# Fitting a minibinder to a charged surface on a Haloplanus metallopeptidase

A surface rich in arginines and carboxylates poses a chemical problem: water already solvates it well, so a binder must replace the interactions it displaces. Our site, on an M24 family metallopeptidase from Haloplanus, mixes such charges with nonpolar groups across helices and loops.

The target sequence, possibly one domain of the protein, is: MSVERALSAAESGVVAAATHLAAATAVDGRLHRDGAPLTTAALERAGSDATADATVTVETRDGLRPDDPVVVAVTPDGAAPLARTFVVDGTGGWTRRAAVAVGMAHDAVRRVAEPGVPARRLVDEAIAELGAYGLAAGESAVVHGLDAPMDGGSDEPLSAGQRFALDPTARDPDPETDRGVVRVGGWYTITDSGCQPLSGLPTSLSPDAY

The starting 63-residue minibinder is: MPRIRIPREEYERRLEELIRADEEDYDEYRAAGASPESLERLREYFREGYRRFLEYRPADEDR

Predicted starting complex, target first:
Amino acid sequence: MSVERALSAAESGVVAAATHLAAATAVDGRLHRDGAPLTTAALERAGSDATADATVTVETRDGLRPDDPVVVAVTPDGAAPLARTFVVDGTGGWTRRAAVAVGMAHDAVRRVAEPGVPARRLVDEAIAELGAYGLAAGESAVVHGLDAPMDGGSDEPLSAGQRFALDPTARDPDPETDRGVVRVGGWYTITDSGCQPLSGLPTSLSPDAY
Amino acid sequence: MPRIRIPREEYERRLEELIRADEEDYDEYRAAGASPESLERLREYFREGYRRFLEYRPADEDR
Repeated sequence: MSVERALSAAESGVVAAATHLAAATAVDGRLHRDGAPLTTAALERAGSDATADATVTVETRDGLRPDDPVVVAVTPDGAAPLARTFVVDGTGGWTRRAAVAVGMAHDAVRRVAEPGVPARRLVDEAIAELGAYGLAAGESAVVHGLDAPMDGGSDEPLSAGQRFALDPTARDPDPETDRGVVRVGGWYTITDSGCQPLSGLPTSLSPDAY
Repeated sequence: MPRIRIPREEYERRLEELIRADEEDYDEYRAAGASPESLERLREYFREGYRRFLEYRPADEDR
């Protein structure tokens, strides 16, 4: 599957999931849709039904709650995850701050990504930026290759035309605190002198923005 | 200097979000009974993040 087709499939899956979340309502602190509790499995099916040959995963802190982050990641076969995080109804100060920090992590990587830079540098930049906002990185891989496997610990330099996914996850560093996570991915191509994003998909926490 | 700059509109929107989000996070911690030490550590994180955010301030070329 080409990277362009993979991206289109991933975006469609994310939008489908966002559409379901935008239609959900809160009943007793849980999301409902069409008069029934909305489950992570139903949300995963909504995303996978909208895509061809992709895996959809939904991560939550404690099920689908209106004021918690809900992570949707769509991984087309042979490609990388495209992740978005949603909050259906809440003021979650931590979650909104984490979303800003993840956006800044993407910008920090974009400032350094160019041919000749080791892949490890992208990971280090993203993690350092999250740390500056008092956030820890999650356990999942921060970078994924789109044309060929990519190792985020590697000293191997990036090449012009190389395509990758940046996939940072922010979490609270306090082990006594579980706020869920904020994960916002982006796919990029390395140009002759920098990098460019491949997707115009929104990064908003609001499902309505999709 | 970096080749990527945040557009002024996006920078201002993110700054406003950061300020409001920090205030809400602090208020949530205080209401939950966080110690004075924990609240001060949280404020130190806010100051560091704000200082870091200002490094992305848009250039004057489009003002």

All structures and binding effects here are computed, not measured. Each mutant is compared with the parent sequence, meaning the best design so far.

1. Let's talk about E28H, in the binder's first helix. It is predicted to hurt binding. An imidazole replaces a carboxylate, but neither design can be placed reliably on the target, so contacts offer no explanation.

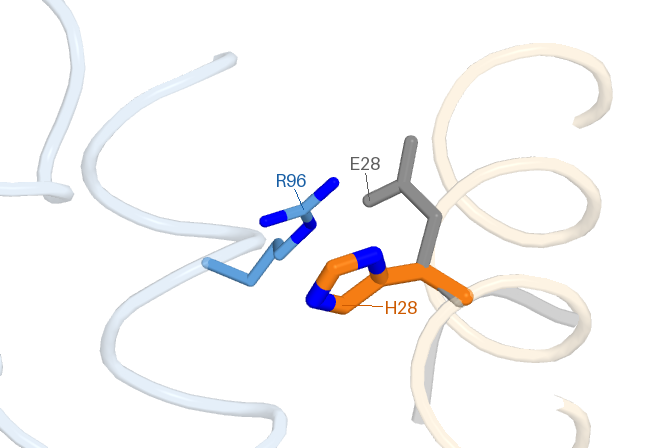
E28H near target Arg96, with the old binder laid onto the new pose (old side chain gray, new one orange, target residues blue). In every panel, a dashed line is a polar contact in that particular model; the text follows the consensus of the predictions, so the two can differ.

2. The A21D mutant is classed as affinity-reducing in the prediction. A methyl group on the first helix gives way to an acidic side chain, and the binding geometry stays uncertain.

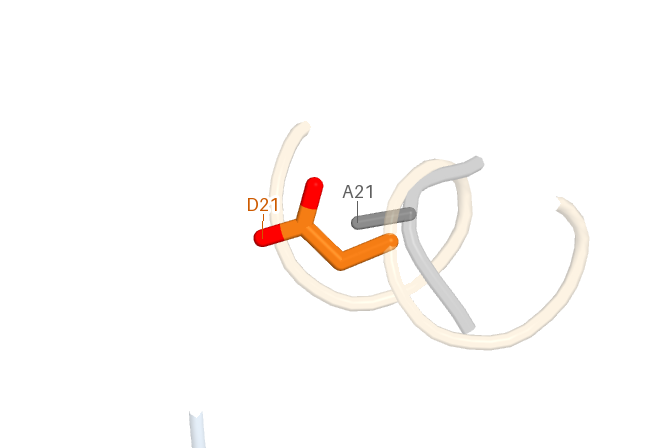
A21D, with the old binder overlaid on the new pose and no target residue near enough to draw.

3. Assessed against the target, R52E is expected to bind less strongly than the parent sequence. It reverses a charge on the second helix, with no trustworthy contacts to interpret.

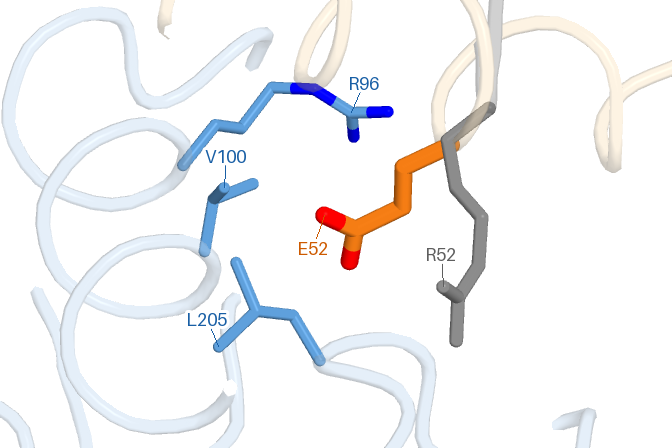
R52E with target Arg96, Val100 and Leu205, the old binder overlaid on the new pose.

4. What A21K does to predicted binding is reduce it. The placement is again unresolved, but both signs of charge have now fared worse than alanine, suggesting that this position dislikes charge.

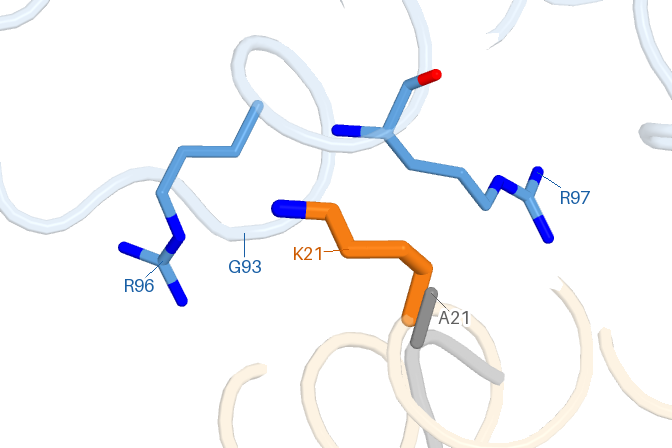
A21K with target Gly93, Arg96 and Arg97, the old binder overlaid on the new pose.

5. Consider E17Q, which leaves predicted binding about the same. Neutralizing this first-helix carboxylate does not settle where the binder sits, and the substitution is not kept.

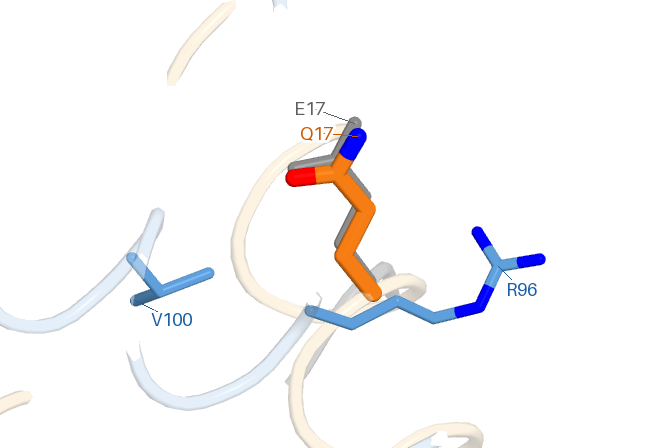
E17Q with target Arg96 and Val100.

6. The I6V mutant is computed to be affinity-reducing. It trims one carbon from a side chain on the binder's first strand; without a dependable complex, the cause is unclear.

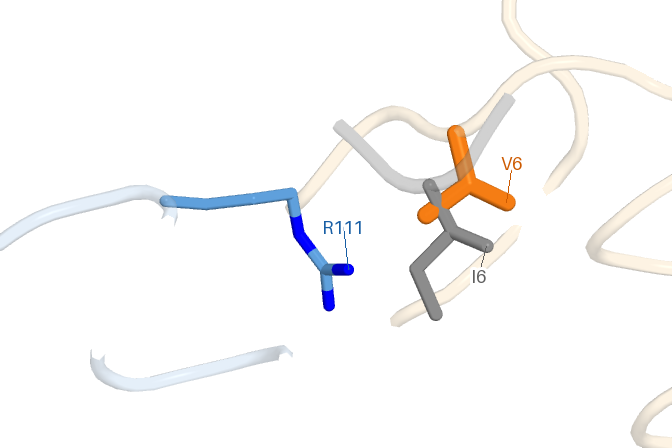
I6V with target Arg111, the old binder overlaid on the new pose.

7. The E28K mutant is modelled as binding less strongly than the parent sequence, which is still the starting design. Lysine and histidine both trail glutamate here, so the negative charge may be useful, though no reliable contact shows why.

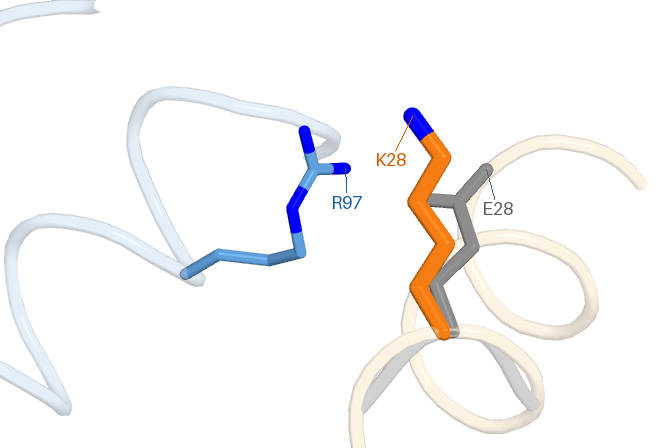
E28K with target Arg97, the old binder overlaid on the new pose.

8. What Y45Q and F46L together do to predicted binding is improve it. With two aromatic rings gone from the second helix, the binder now has a credible position: its Gln45 rests against target Gly134 and its Leu46 against target Arg97. Smaller side chains may let the helix seat better, although neither substitution can be credited alone. Both enter the parent sequence.

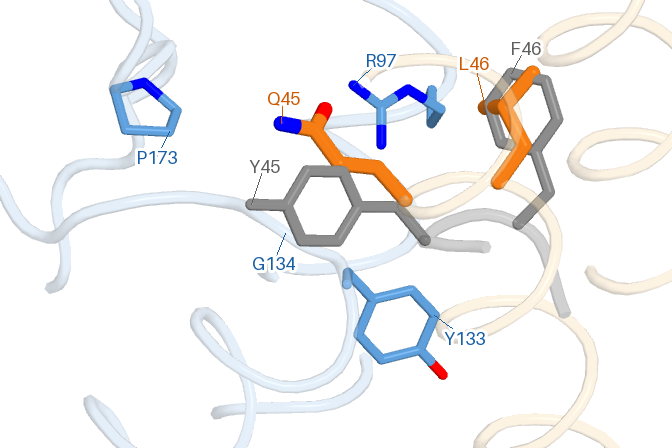
Y45Q and F46L with target Arg97, Tyr133, Gly134 and Pro173.

9. Let's turn to Q45E with L46I. The pair is predicted to hurt binding greatly, and the fit against target Gly134 and Arg97 is no longer defined. Glutamate may be costly to bury, or beta-branched isoleucine may fit poorly where leucine sits; this mutant cannot distinguish the two. The parent sequence stands.

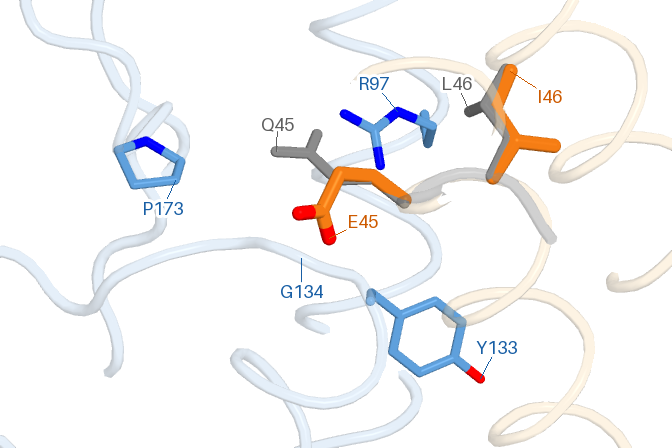
Q45E and L46I overlaid on the earlier pose, with target Arg97, Tyr133, Gly134 and Pro173.

10. The A21V mutant is classed as strongly affinity-enhancing in the prediction. Alanine touches target Arg96 and Arg97, while valine also reaches Tyr133. Given the earlier aspartate and lysine results, modest nonpolar bulk seems to suit this spot. The whole binder shifts too: its Arg3 and Glu10 form salt bridges with target Glu129 and Arg111, respectively, and its Arg14 approaches the like-charged Arg111. Binder Leu18, Tyr29 and Arg52 lose their respective contacts with target Val100, Asp174 and Glu129. The gain may therefore extend beyond local packing. Val21 is carried forward.

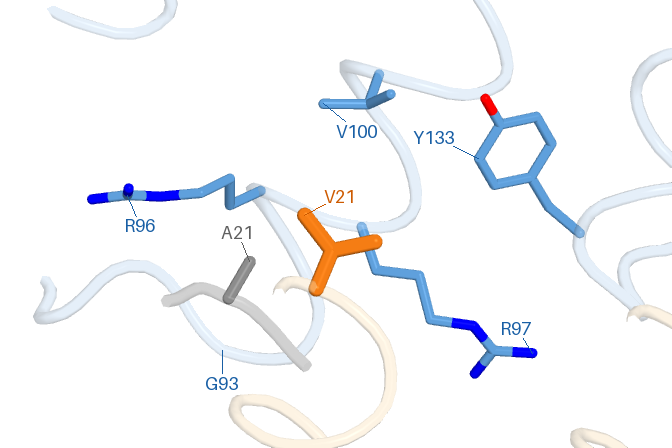
A21V with target Gly93, Arg96, Arg97, Val100 and Tyr133.

11. Assessed against the target, R41L is expected to bind far less strongly than the parent sequence. On the binder's second helix, Arg41 lies against target Asp174 and Glu176, forming a salt bridge with the former. Leucine offers this acidic loop no countercharge, which plausibly explains why the mutant has no settled placement. Arg41 stays.

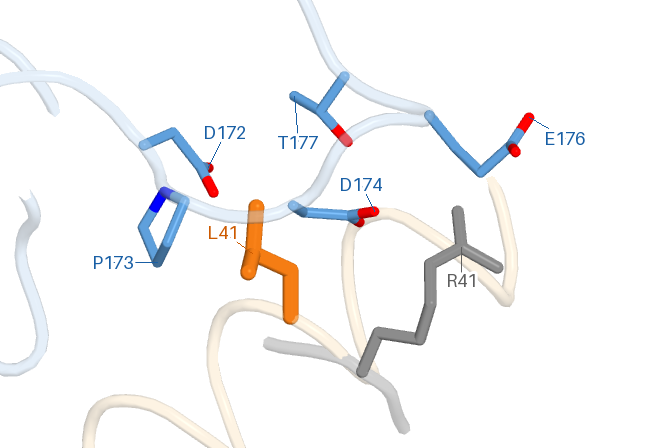
R41L overlaid on the earlier pose, with target Asp172, Pro173, Asp174, Glu176 and Thr177.

12. What D25Q does to predicted binding is reduce it sharply. Asp25, on the binder's first helix, nestles against target Gly93, Trp94 and Arg97 and forms salt bridges with Arg97 and Arg179. With glutamine, the arrangement becomes uncertain. A longer, neutral amide probably cannot replace a compact anion shared between arginines, so Asp25 stays.

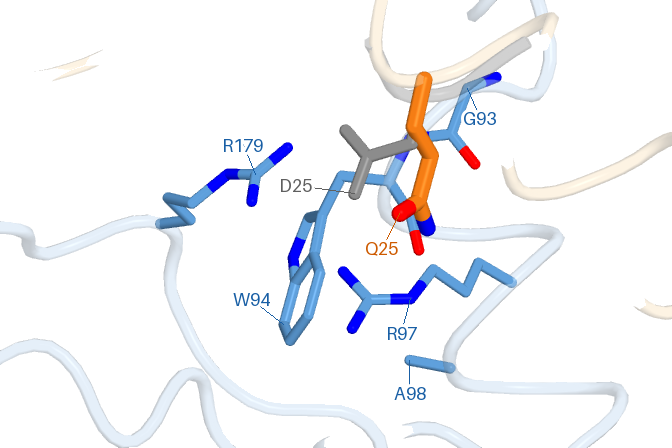
D25Q overlaid on the earlier pose, with target Gly93, Trp94, Arg97, Ala98 and Arg179.

13. Let's talk about E55R, on the second helix. It is predicted to help binding. The glutamate has no consistent partner, whereas arginine forms salt bridges with target Glu125 and Glu129, so charge complementarity is the likely reason. Elsewhere, binder Val21 gains target Val100, binder Arg3 and Arg14 lose salt bridges to Glu129, and binder Glu28 loses a hydrogen bond to the backbone of target Gly93. Arg55 joins the parent sequence.

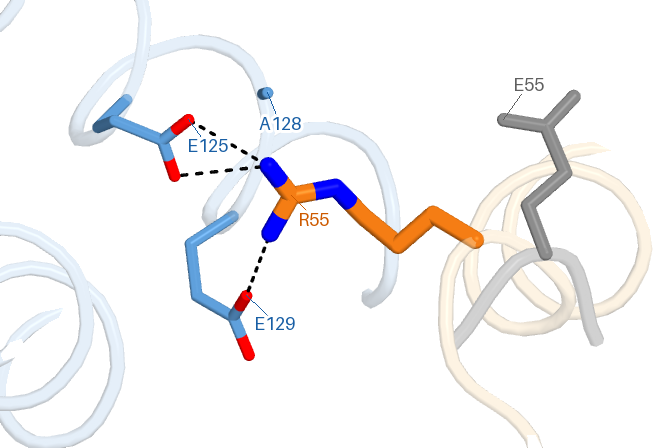
E55R with target Glu125, Ala128 and Glu129.

14. The mutant combining Q45Y and R55E is computed to be affinity-reducing. Binder Gln45 by now hydrogen-bonds to target Arg97 and Asp172 and touches Gly134 and Pro173; tyrosine merely leans on Pro173 and Asp174. Binder Glu55 forfeits the bridges to target Glu125 and Glu129, and binder Asp22 loses one to Arg97. New hydrogen bonds to the target backbone apparently do not compensate. Undoing E55R could explain the decline by itself, so tyrosine's share is unknown. Neither substitution is kept.

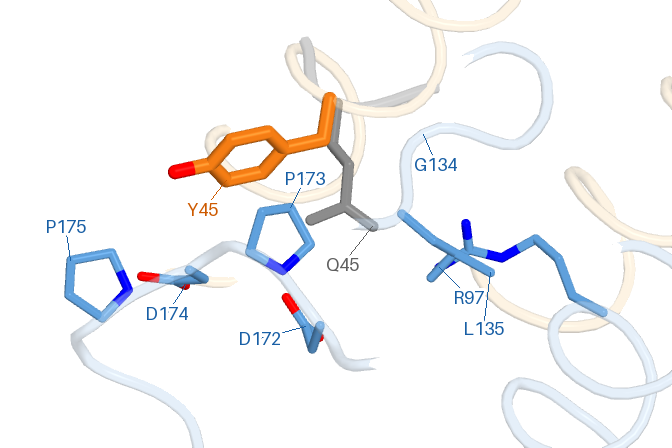
Q45Y with target residues including Arg97, Gly134, Asp172, Pro173 and Asp174.

15. With L42W and F53S, the mutant is modelled as binding far less strongly than the parent sequence. Both second-helix residues only graze the target, Leu42 at its Arg97 and Arg179 and Phe53 at its Ala132, yet the mutant cannot be positioned reliably. Such light contacts hardly explain the loss. Tryptophan may crowd the interface, or serine may weaken the binder's own core. Both are discarded.

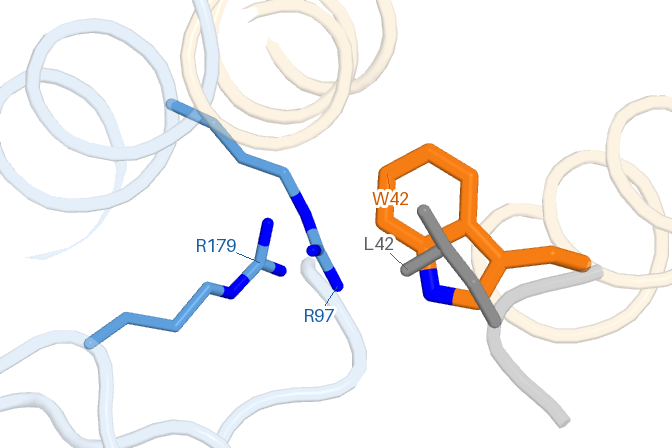
L42W overlaid on the earlier pose, with target Arg97 and Arg179.

16. What R14G and F53Y do to predicted binding is reduce it. On the binder's first helix, Arg14 lies against target Met104, close to Arg111. Glycine removes that like-charge pairing but only brushes Met104 and Tyr133, while binder Tyr53 meets target Ala132 more fully than phenylalanine does. Despite gains elsewhere, binder Asp22 loses its salt bridge to target Arg97, and binder Asp25 its packing there. Glycine may loosen the helix, but the two effects cannot be separated, and neither substitution is kept.

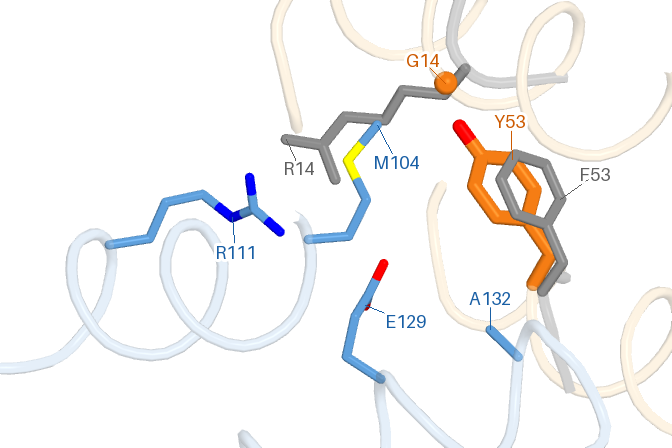
R14G and F53Y with target Met104, Arg111, Glu129 and Ala132.

The best design overall is mutant 13, which carries A21V, Y45Q, F46L and E55R. It has a confidently modelled interface and is predicted to bind far better than the start.

Its sequence is: MPRIRIPREEYERRLEELIRVDEEDYDEYRAAGASPESLERLREQLREGYRRFLRYRPADEDR

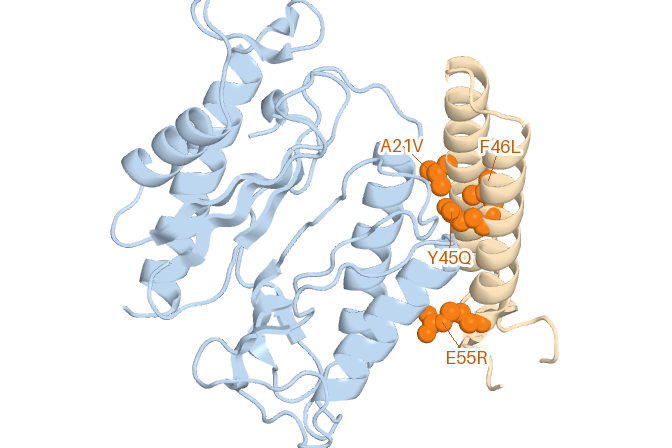
The final complex, with the target pale blue, the binder pale orange and side chains that differ from the start as orange spheres.

The predictions favor a binder that matches each charged patch around a small nonpolar contact. On the first helix, that means a compact hydrophobic Val21 against target Arg97, Val100 and Tyr133, and a short acidic Asp25 pairing with target Arg97 and Arg179. Binder Glu10, Asp22 and Glu24 add salt bridges to target Arg111, Arg97 and Arg96, respectively, although no mutant tests them.

On the second helix, the predictions favor positive charge facing the target's acids: Arg41 at Asp174, and Arg55 at Glu125 and Glu129. They also favor, as a pair, neutral hydrogen-bonding Gln45 and aliphatic Leu46 beside target Arg97. They argue against charge at binder position 21 and against neutralizing positions 25 or 41. More tentatively, since these changes come only in pairs, they disfavor glutamate at 45 with isoleucine at 46, tryptophan at 42 with serine at 53, and glycine at 14 with tyrosine at 53.